Design review of a minibinder against canine interleukin-1 alpha

The target is interleukin-1 alpha from Canis lupus familiaris.

Target sequence: SVAYNFHNNEKYNYIRIIKSQFILNDNLNQSIVRQTGGNYLMTAALQNLDDAVKFDMGAYTSEDSKLPVTLRISKTRLFVSAQNEDEPVLLKEMPETPKTIRDETNLLFFWERHGSKHYFKSVAQPKLFIATQERKLVHMARGQPSITDFRLLETQP

Starting binder sequence: SAEERMLAGMTMAQLEARKARLDRQIDGVFRAMMADTSGDGGRARRMPRRLIVLLRRLNLTQKAMRAKRAAMNQ

Modelled complex:
């Protein structure tokens, strides 16, 4: 059965793209790439970062010191969607950037930073983070053995 | 709120100028944050408070602009 913690009545309103066309590398220096022909993400050691997925980060309203964001693949309508623990994230096509998110909080991640390390915590399930692990699709995890810290790399115009 | 009342009293031109300034400030805070590789501020933190404050102000400014546009179309 589904465990009900409580209904989240919060409403998240879109503000702007805060950064576009950036790359995410995990702490093993692998870049996020799209699985060929699929709606999943994986990691790869790339010789040419032009082959990495580029993301746009959309910022949404916060009721406290948290910053909810979406991660969209640049120049597409595909948004990273959180899933259950140990399940791969999905690329979900939306007709446009959602102006208001109330029920589809799987698209939202609290962006957190510790020095140069960046984390993307699921708004829907706040114990879970976007994570990587060798030989696995990019997925949701609490932490080790999965890697939850990323470096954000800007691409040249 | 007092901020909402202040914004409701602005012209569209004033709101547009405010939005442009907030956008520049947000870009600047983001660039400074990405350039800072120091470990001294490396305690676990959610995000810089200034970035969150600026985004909130931008959201309210955008809301005021939408309301003013809607009134002009009636």
């Amino acid at each position: 059965s589904v465990a009900y913690n409580f209904h989240n009545n919060e409403k998240y309103n879109y503000i702007r793209i805060i950064k576009s066309q950036f790359i995410l590398n995990d702490n093993l220096n692998q870049s996020i790439v799209r699985q060929t022909g699929g709606n999943y993400l994986m990691t790869a050691a790339l010789q040419n970062l032009d082959d990495a997925v580029k993301f746009d980060m959309g910022a949404y309203t916060s009721e406290d010191s948290k910053l909810p964001v979406t991660l969209r693949i640049s120049k597409t309508r595909l948004f990273v969607s959180a899933q259950n623990e140990d399940e791969p994230v999905l690329l979900k096509e939306m007709p446009e950037t959602p102006k208001t998110i109330r029920d589809e909080t799987n698209l939202l991640f609290f962006w957190e930073r510790h020095g140069s390390k960046h984390y993307f915590k699921s708004v829907a399930q706040p114990k879970l983070f976007i994570a990587t692990q060798e030989r696995k699709l990019v997925h949701m995890a609490r932490g080790q053995p999965s890697i939850t810290d990323f470096r954000l790399l800007e691409t040249q115009p | 709120s007092a901020e909402e009342r202040m914004l409701a009293g602005m012209t569209m031109a004033q709101l547009e100028a405010r939005k442009a300034r907030l956008d520049r400030q947000i870009d600047g805070v983001f660039r400074a944050m990405m350039a800072d590789t120091s470990g001294d501020g490396g305690r676990a933190r959610r995000m810089p408070r200034r970035l969150i404050v600026l985004l909130r102000r931008l959201n309210l400014t955008q809301k005021a602009m939408r309301a003013k546009r809607a009134a002009m179309n009636q």

All structures here are computed models, and the binding outcomes drawn from them are predictions, not measurements.

1. Binder Arg46, in helix 3, changes to Asp. The arginine lies near the like charge of target Lys66 and shares a backbone hydrogen bond with target Arg113. The change is predicted to be neutral, so the starting design remains the best design so far. Asp46 only grazes Arg113, and relief of the repulsion may be offset by the lost hydrogen bond.

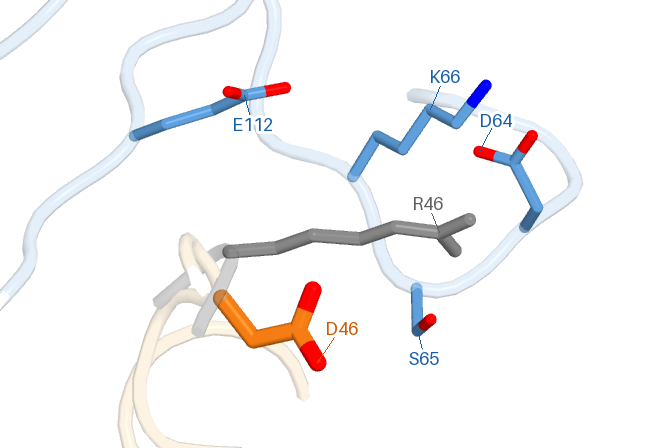
Binder Arg46 (gray) to Asp (orange), with target Asp64, Ser65, Lys66 and Glu112 in blue. The close-ups each come from a single predicted structure, whose polar contacts are dashed; some don't hold up in repeat predictions, and the text doesn't count them.

2. Binder Asp36 changes to Gln and Leu55 to Phe. Asp36, in a loop, hardly reaches target Arg113, while Leu55, in helix 3, rests against target Ile15, Ala59 and Leu67. Computed binding goes down sharply, and neither change is kept. Both new residues retain the old neighbors, but the binder shifts. The larger ring may fit this hydrophobic patch poorly, though its effect is not isolated.

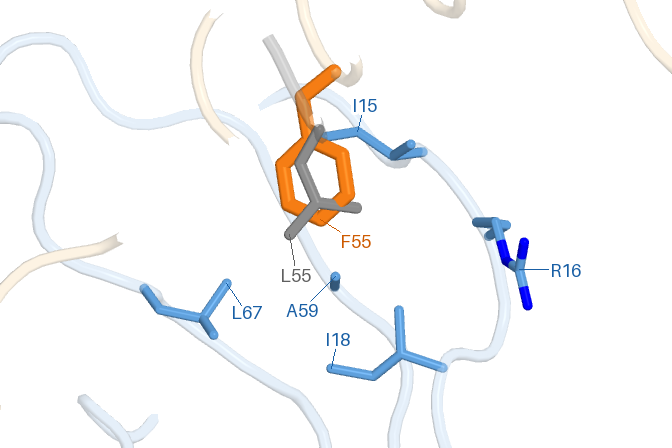
Binder Leu55 to Phe, with target Ile15, Ala59 and Leu67.

3. Binder Met34 changes to Leu, Arg43 to Leu and Ala44 to Glu. Met34, in helix 2, contacts target His118 and Leu152; in helix 3, Arg43 brushes target His114, and Ala44 both Arg113 and His114. Predicted binding is about the same, and the variant is set aside. Leu34 meets target Glu154 instead, while positions 43 and 44 stay peripheral, suggesting a roughly even trade.

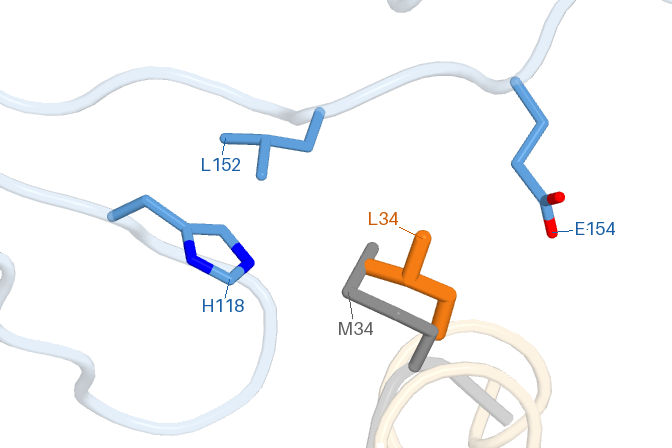
Binder Met34 to Leu, with target His118, Leu152 and Glu154.

4. Binder Phe30 changes to Gln, Arg43 to Ser and Arg46 to Trp. Phe30, in helix 2, lies against target Lys19 and Trp111, Arg43 skims target His114, and Arg46 bonds to the target's Arg113 backbone. The combination is predicted to be neutral and is not retained. Gln30 contacts Lys19 and hydrogen bonds to the backbone of target Ile18, Ser43 has no steady partner, and Trp46 preserves the backbone bond. The new polar contact may compensate for the missing ring.

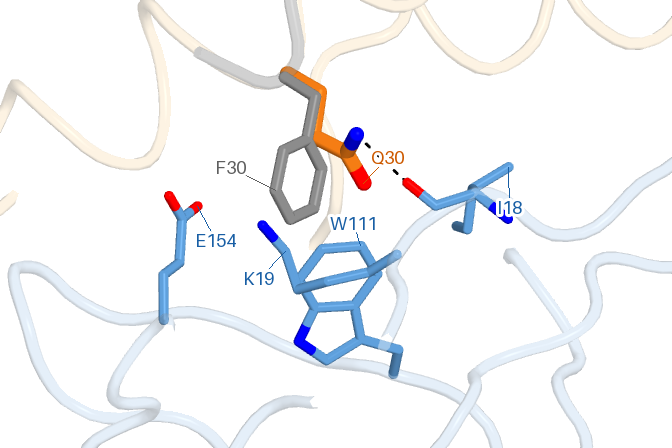
Binder Phe30 to Gln, with target Ile18, Lys19 and Trp111.

5. Binder Met33 changes to Trp, Ser38 to Gln and Ile52 to Glu. Met33, in helix 2, contacts target Trp111 and Arg113, loop residue Ser38 has no lasting contact, and Ile52, in helix 3, touches target Ser65. The variant is expected to reduce affinity greatly and is dropped. Its placement on the target is too uncertain to assign contacts. Added bulk at 33 or charge at 52 could be responsible.

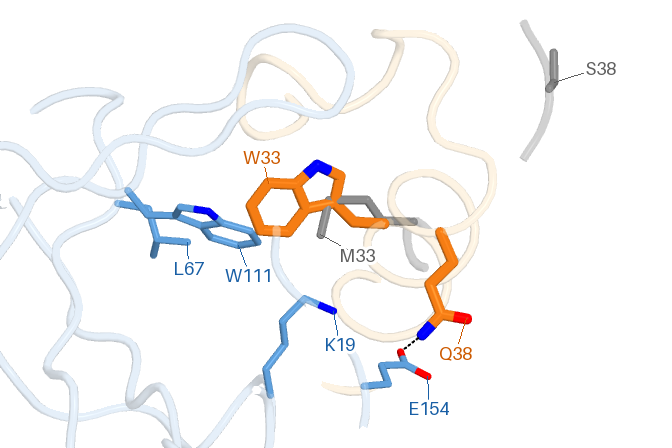
Binder Met33 to Trp and Ser38 to Gln, with the old binder overlaid on the new pose and target Lys19, Leu67, Trp111 and Glu154 drawn.

6. Binder Asp27 changes to Trp and Met47 to Tyr. Asp27, in helix 2, forms a salt bridge with target Arg16, and Met47, in helix 3, lies across target Leu67, Trp111 and Glu112. Predicted binding is much weaker, so both changes are discarded. Trp27 leans on target Arg16, Ile18 and Lys19, while Tyr47 meets target Arg113. Losing the charge pair is a plausible cost, although either aromatic could also fit badly.

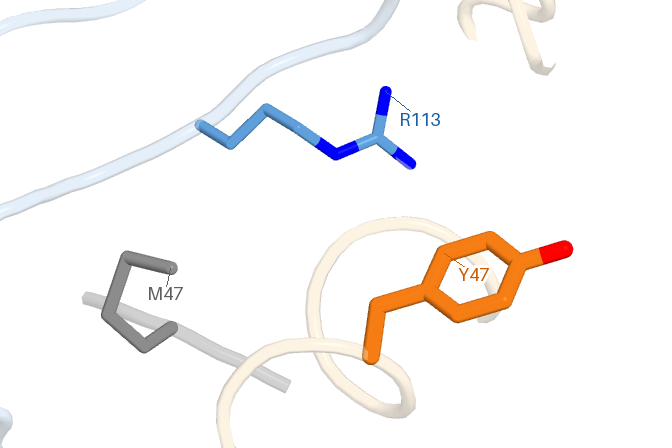
Binder Met47 to Tyr near target Arg113, with the old binder overlaid on the new pose.

7. Binder Met34 changes to Asn and Arg43 to Thr. Met34 sits against target His118 and Leu152, and Arg43 just reaches target His114. Computed binding goes down, and the variant is not kept. Asn34 hydrogen bonds to target Glu154, while Thr43 stays marginal. A short polar side chain may not replace methionine's nonpolar contact, though the two changes are not separated.

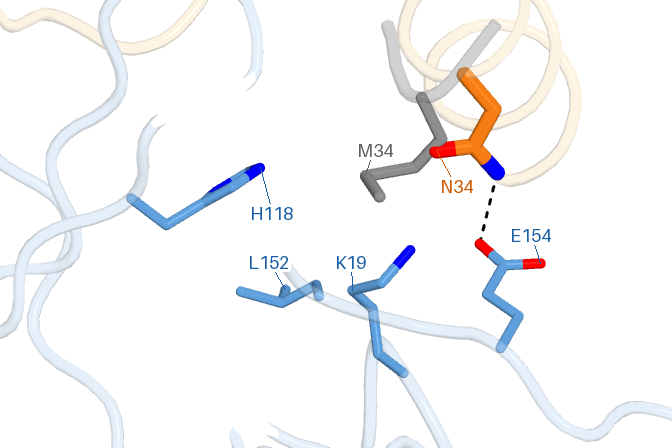
Binder Met34 to Asn, with target His118, Leu152 and Glu154.

8. Binder Gln62, in helix 3, changes to Tyr. The glutamine hydrogen bonds to the backbone of target Ile15. This is predicted to be strongly deleterious, and Gln62 stays. Tyr62 rests on Ile15 without that bond, and binder Arg46, Met47 and Ile52 lose contacts farther along the helix. Accommodating tyrosine may disturb how the helix sits, but the contacts do not clearly explain so large a loss.

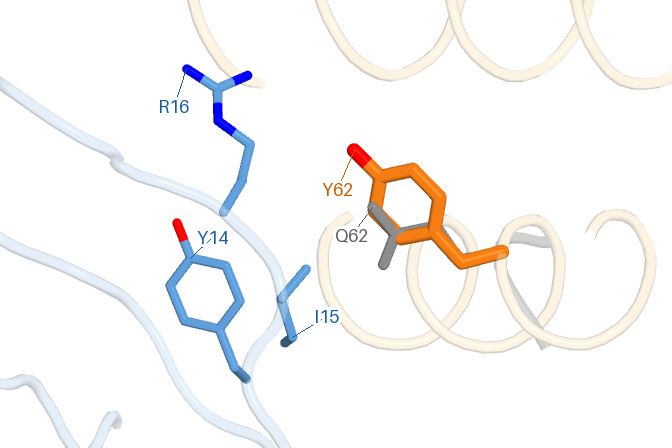
Binder Gln62 to Tyr, with target Tyr14, Ile15 and Arg16.

9. Binder Phe30 changes to Val, Met47 to Gln and Ile52 to Leu. On the target, Phe30 touches Lys19 and Trp111, Met47 touches Leu67, Trp111 and Glu112, and Ile52 touches Ser65. Computed binding is essentially unchanged, and nothing carries forward. Val30 contacts target Ile18 and Lys19, Gln47 scarcely meets target Arg113, and Leu52 adds target Leu67. A new salt bridge from binder Asp36 to Arg113 may help balance the losses at Trp111.

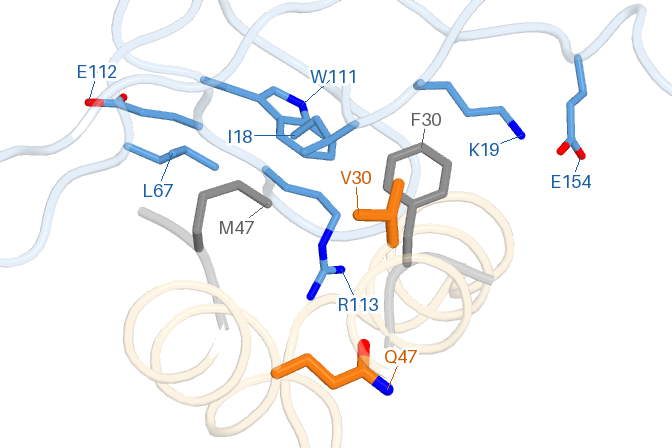
Binder Phe30 to Val and Met47 to Gln, with target Ile18, Lys19, Leu67, Trp111 and Arg113.

10. Binder Met34 and Arg46 both change to Trp. Met34 contacts target His118 and Leu152, and Arg46 makes its backbone bond with target Arg113. The pair is predicted to weaken binding greatly and is dropped. Trp34 lies against target Lys19 and Leu152, and Trp46 loses the backbone bond. Since variant 4 tolerates Trp46, bulk at 34 is the likelier cause, though that is unproven.

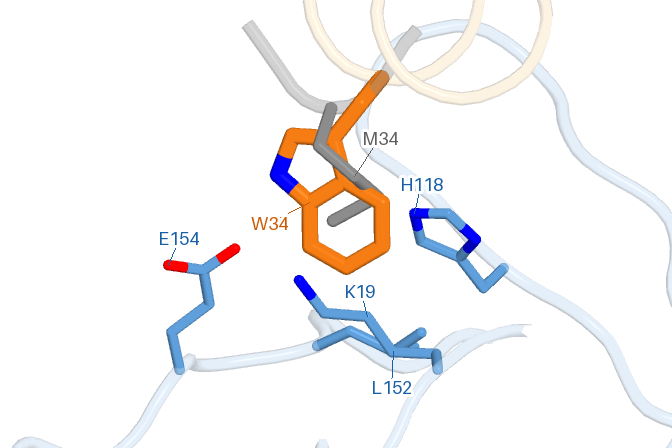
Binder Met34 to Trp, with target Lys19, His118 and Leu152.

11. Binder Leu55, seated on target Ile15, Ala59 and Leu67, changes to Tyr. Predicted binding is far weaker, so leucine remains. The binder adopts a different pose, with Tyr55 touching target Lys136 and hydrogen bonding to the backbone of target Arg135. Together with variant 2, this suggests that the original patch suits a compact aliphatic side chain and has little room for a ring.

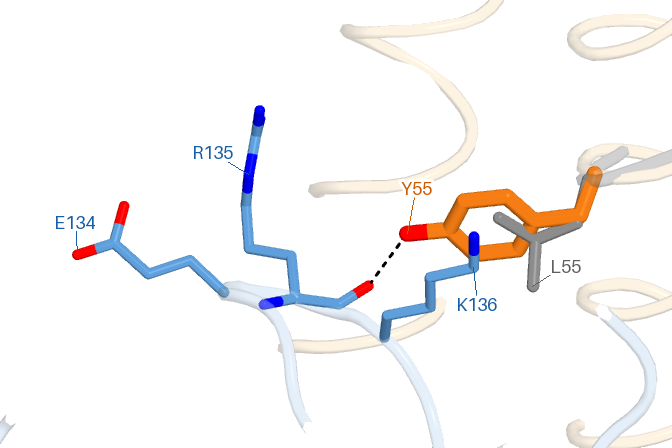
Binder Leu55 to Tyr near target Glu134, Arg135 and Lys136, with the old binder overlaid on the new pose.

12. Binder Met47 changes to Gln and Asn59 to Tyr. Met47 contacts target Leu67, Trp111 and Glu112, and Asn59, also in helix 3, contacts target Ile15 and Thr61. The pair is expected to enhance affinity, and this becomes the best design so far. Gln47 touches target Lys66 and hydrogen bonds to Glu112 and the Leu67 backbone. Tyr59 keeps the asparagine's neighbors and adds a hydrogen bond to target Asn13, probably through its longer reach. Gln47 also appears in neutral variant 9, but with different contacts, so either change or both may contribute.

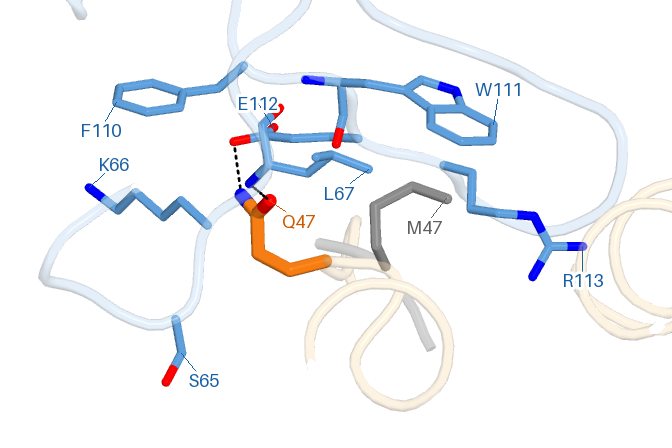
Binder Met47 to Gln, with target Lys66, Leu67, Trp111 and Glu112.

13. Binder Asp23 changes to Asn, Met34 to Leu and Pro48 to Met. Asp23, in helix 2, forms a salt bridge with target Arg16, Met34 now touches target Trp111 and His118, and Pro48, in helix 3, touches target Leu67 and Trp111. Computed binding goes up slightly, and all three changes carry forward. Asn23 holds Arg16 by a hydrogen bond, Leu34 meets target Glu154, and Met48 rests on Trp111. Binder Ala44 and Gln47 gain contacts with target Arg113 as others are lost. Replacing proline may let the helix settle differently, but no single change can be credited.

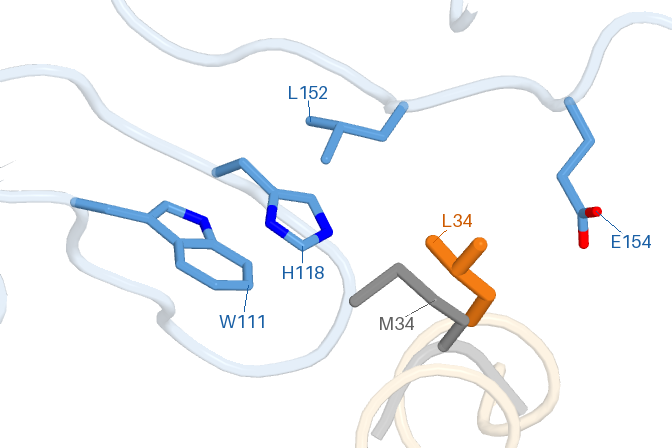
Binder Met34 to Leu, with target Trp111, His118, Leu152 and Glu154.

14. Binder Met48 and Tyr59 both change to Trp. Met48 touches target Trp111, while Tyr59 contacts target Ile15 and Thr61 and hydrogen bonds to target Asn13. The variant is predicted to be deleterious and is not kept. Trp48 spreads over target Leu67, Trp111 and Arg113, and Trp59 retains its neighbors but not the hydrogen bond. That loss, or crowding by the larger rings, may outweigh the added contact.

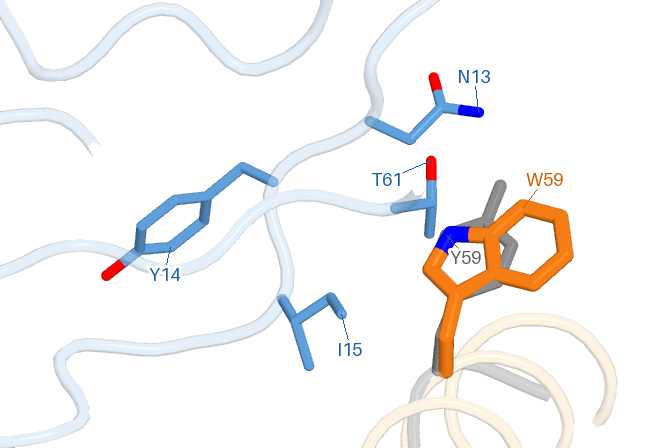
Binder Tyr59 to Trp, with target Asn13, Ile15 and Thr61.

15. Binder Met33 changes to Arg. The methionine lies against target Trp111 and Arg113, and its backbone hydrogen bonds to the latter. Predicted binding is slightly weaker, so Met33 stays. Arg33 adds a hydrogen bond to the Arg113 backbone but leaves Trp111 and brings two positive charges together, which probably costs a little more than the bond supplies.

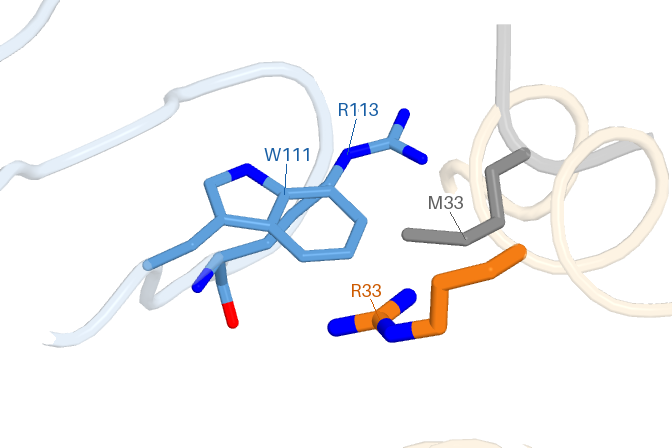
Binder Met33 to Arg, with target Trp111 and Arg113.

16. Binder Ala44, now resting against target Arg113, changes to Glu. This is predicted to strengthen binding slightly, and the variant becomes the best design so far. Glu44 forms a salt bridge with Arg113 and hydrogen bonds to target His114 and the backbone of target Gly115, a likely source of the gain. The same residue hardly engages in variant 3, so its benefit seems to depend on the surrounding binder sequence.

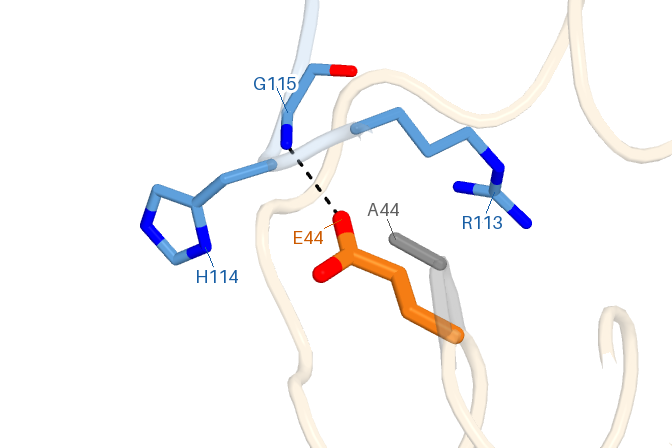
Binder Ala44 to Glu, with target Arg113, His114 and Gly115.

17. Binder Gln62, still hydrogen bonded to the backbone of target Ile15, changes to Trp. Computed binding holds about level, and glutamine is retained. Trp62 makes no consistent target contact, and binder Glu44 loses its bond to target His114. The Ile15 bond thus appears dispensable here, so its loss alone is unlikely to explain variant 8.

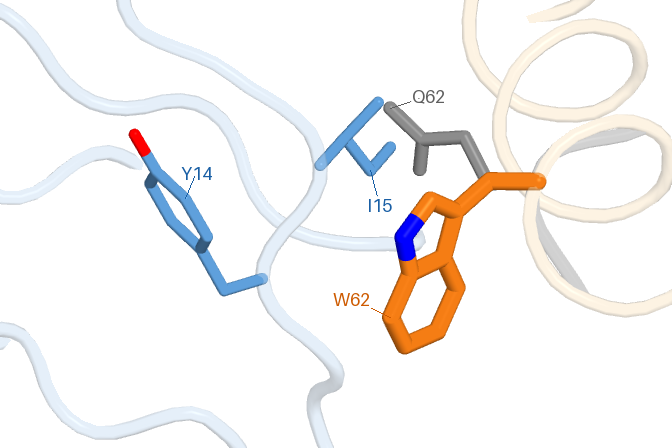
Binder Gln62 to Trp, with target Tyr14 and Ile15.

18. Binder Met33, in contact with target Trp111 and Arg113, changes to Gln. The change is predicted to be neutral and is not adopted. Gln33 stays against Trp111, and its backbone hydrogen bonds to Arg113. An uncharged side chain of similar length seems able to stand in for methionine.

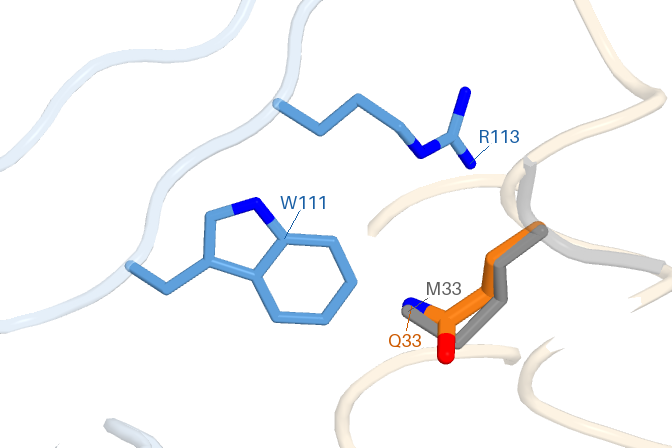
Binder Met33 to Gln, with target Trp111 and Arg113.

The best design overall is variant 16, whose predicted binding is far stronger than that of the start and whose interface is modeled with confidence. It carries Asp23 to Asn, Met34 to Leu, Ala44 to Glu, Met47 to Gln, Pro48 to Met and Asn59 to Tyr.

Final binder sequence: SAEERMLAGMTMAQLEARKARLNRQIDGVFRAMLADTSGDGGRERRQMRRLIVLLRRLYLTQKAMRAKRAAMNQ

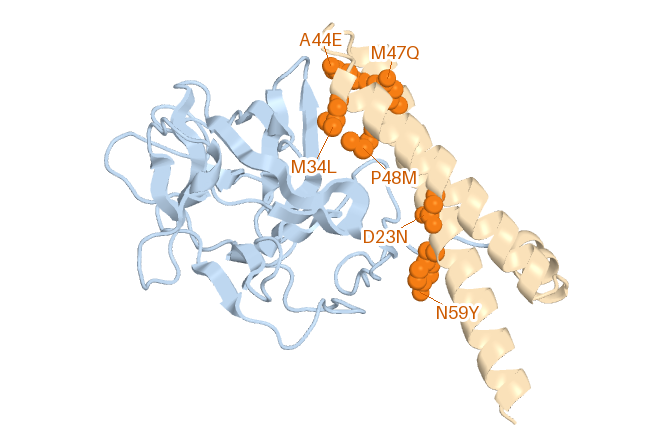
The whole final complex, with the target pale blue, the binder pale orange and side chains that differ from the start as orange spheres.

The predictions favor a binder that covers the target's exposed hydrophobic residues with moderately sized nonpolar side chains. In helix 3, Leu55 sits on target Ile15, Ala59 and Leu67, supported by binder Ile52 and Leu58, while Met48 covers target Leu67 and Trp111. In helix 2, Phe30 and Met33 meet target Trp111, and Leu34 meets target Leu152. Position 34 appears to suit Leu or Met, position 33 accepts Met or Gln, and position 30 tolerates Gln or Val in the combinations tried.

Around these contacts, the predictions favor matched polar groups. Binder Asn23 and Asp27 pair with target Arg16, Glu44 and Gln47 engage target Arg113, and Tyr59 covers target Ile15 and Thr61 while hydrogen bonding to target Asn13. Binder Gln62 bonds to the Ile15 backbone, though that bond does not appear essential.

Single changes argue strongly against Tyr at binder positions 55 and 62, and mildly against Arg at 33, beside target Arg113. With less certainty, because they come with other changes, the predictions also disfavor Phe at 55, Asn or Trp at 34, Tyr at 47, Glu at 52, and Trp at 27, 33, 48 or 59.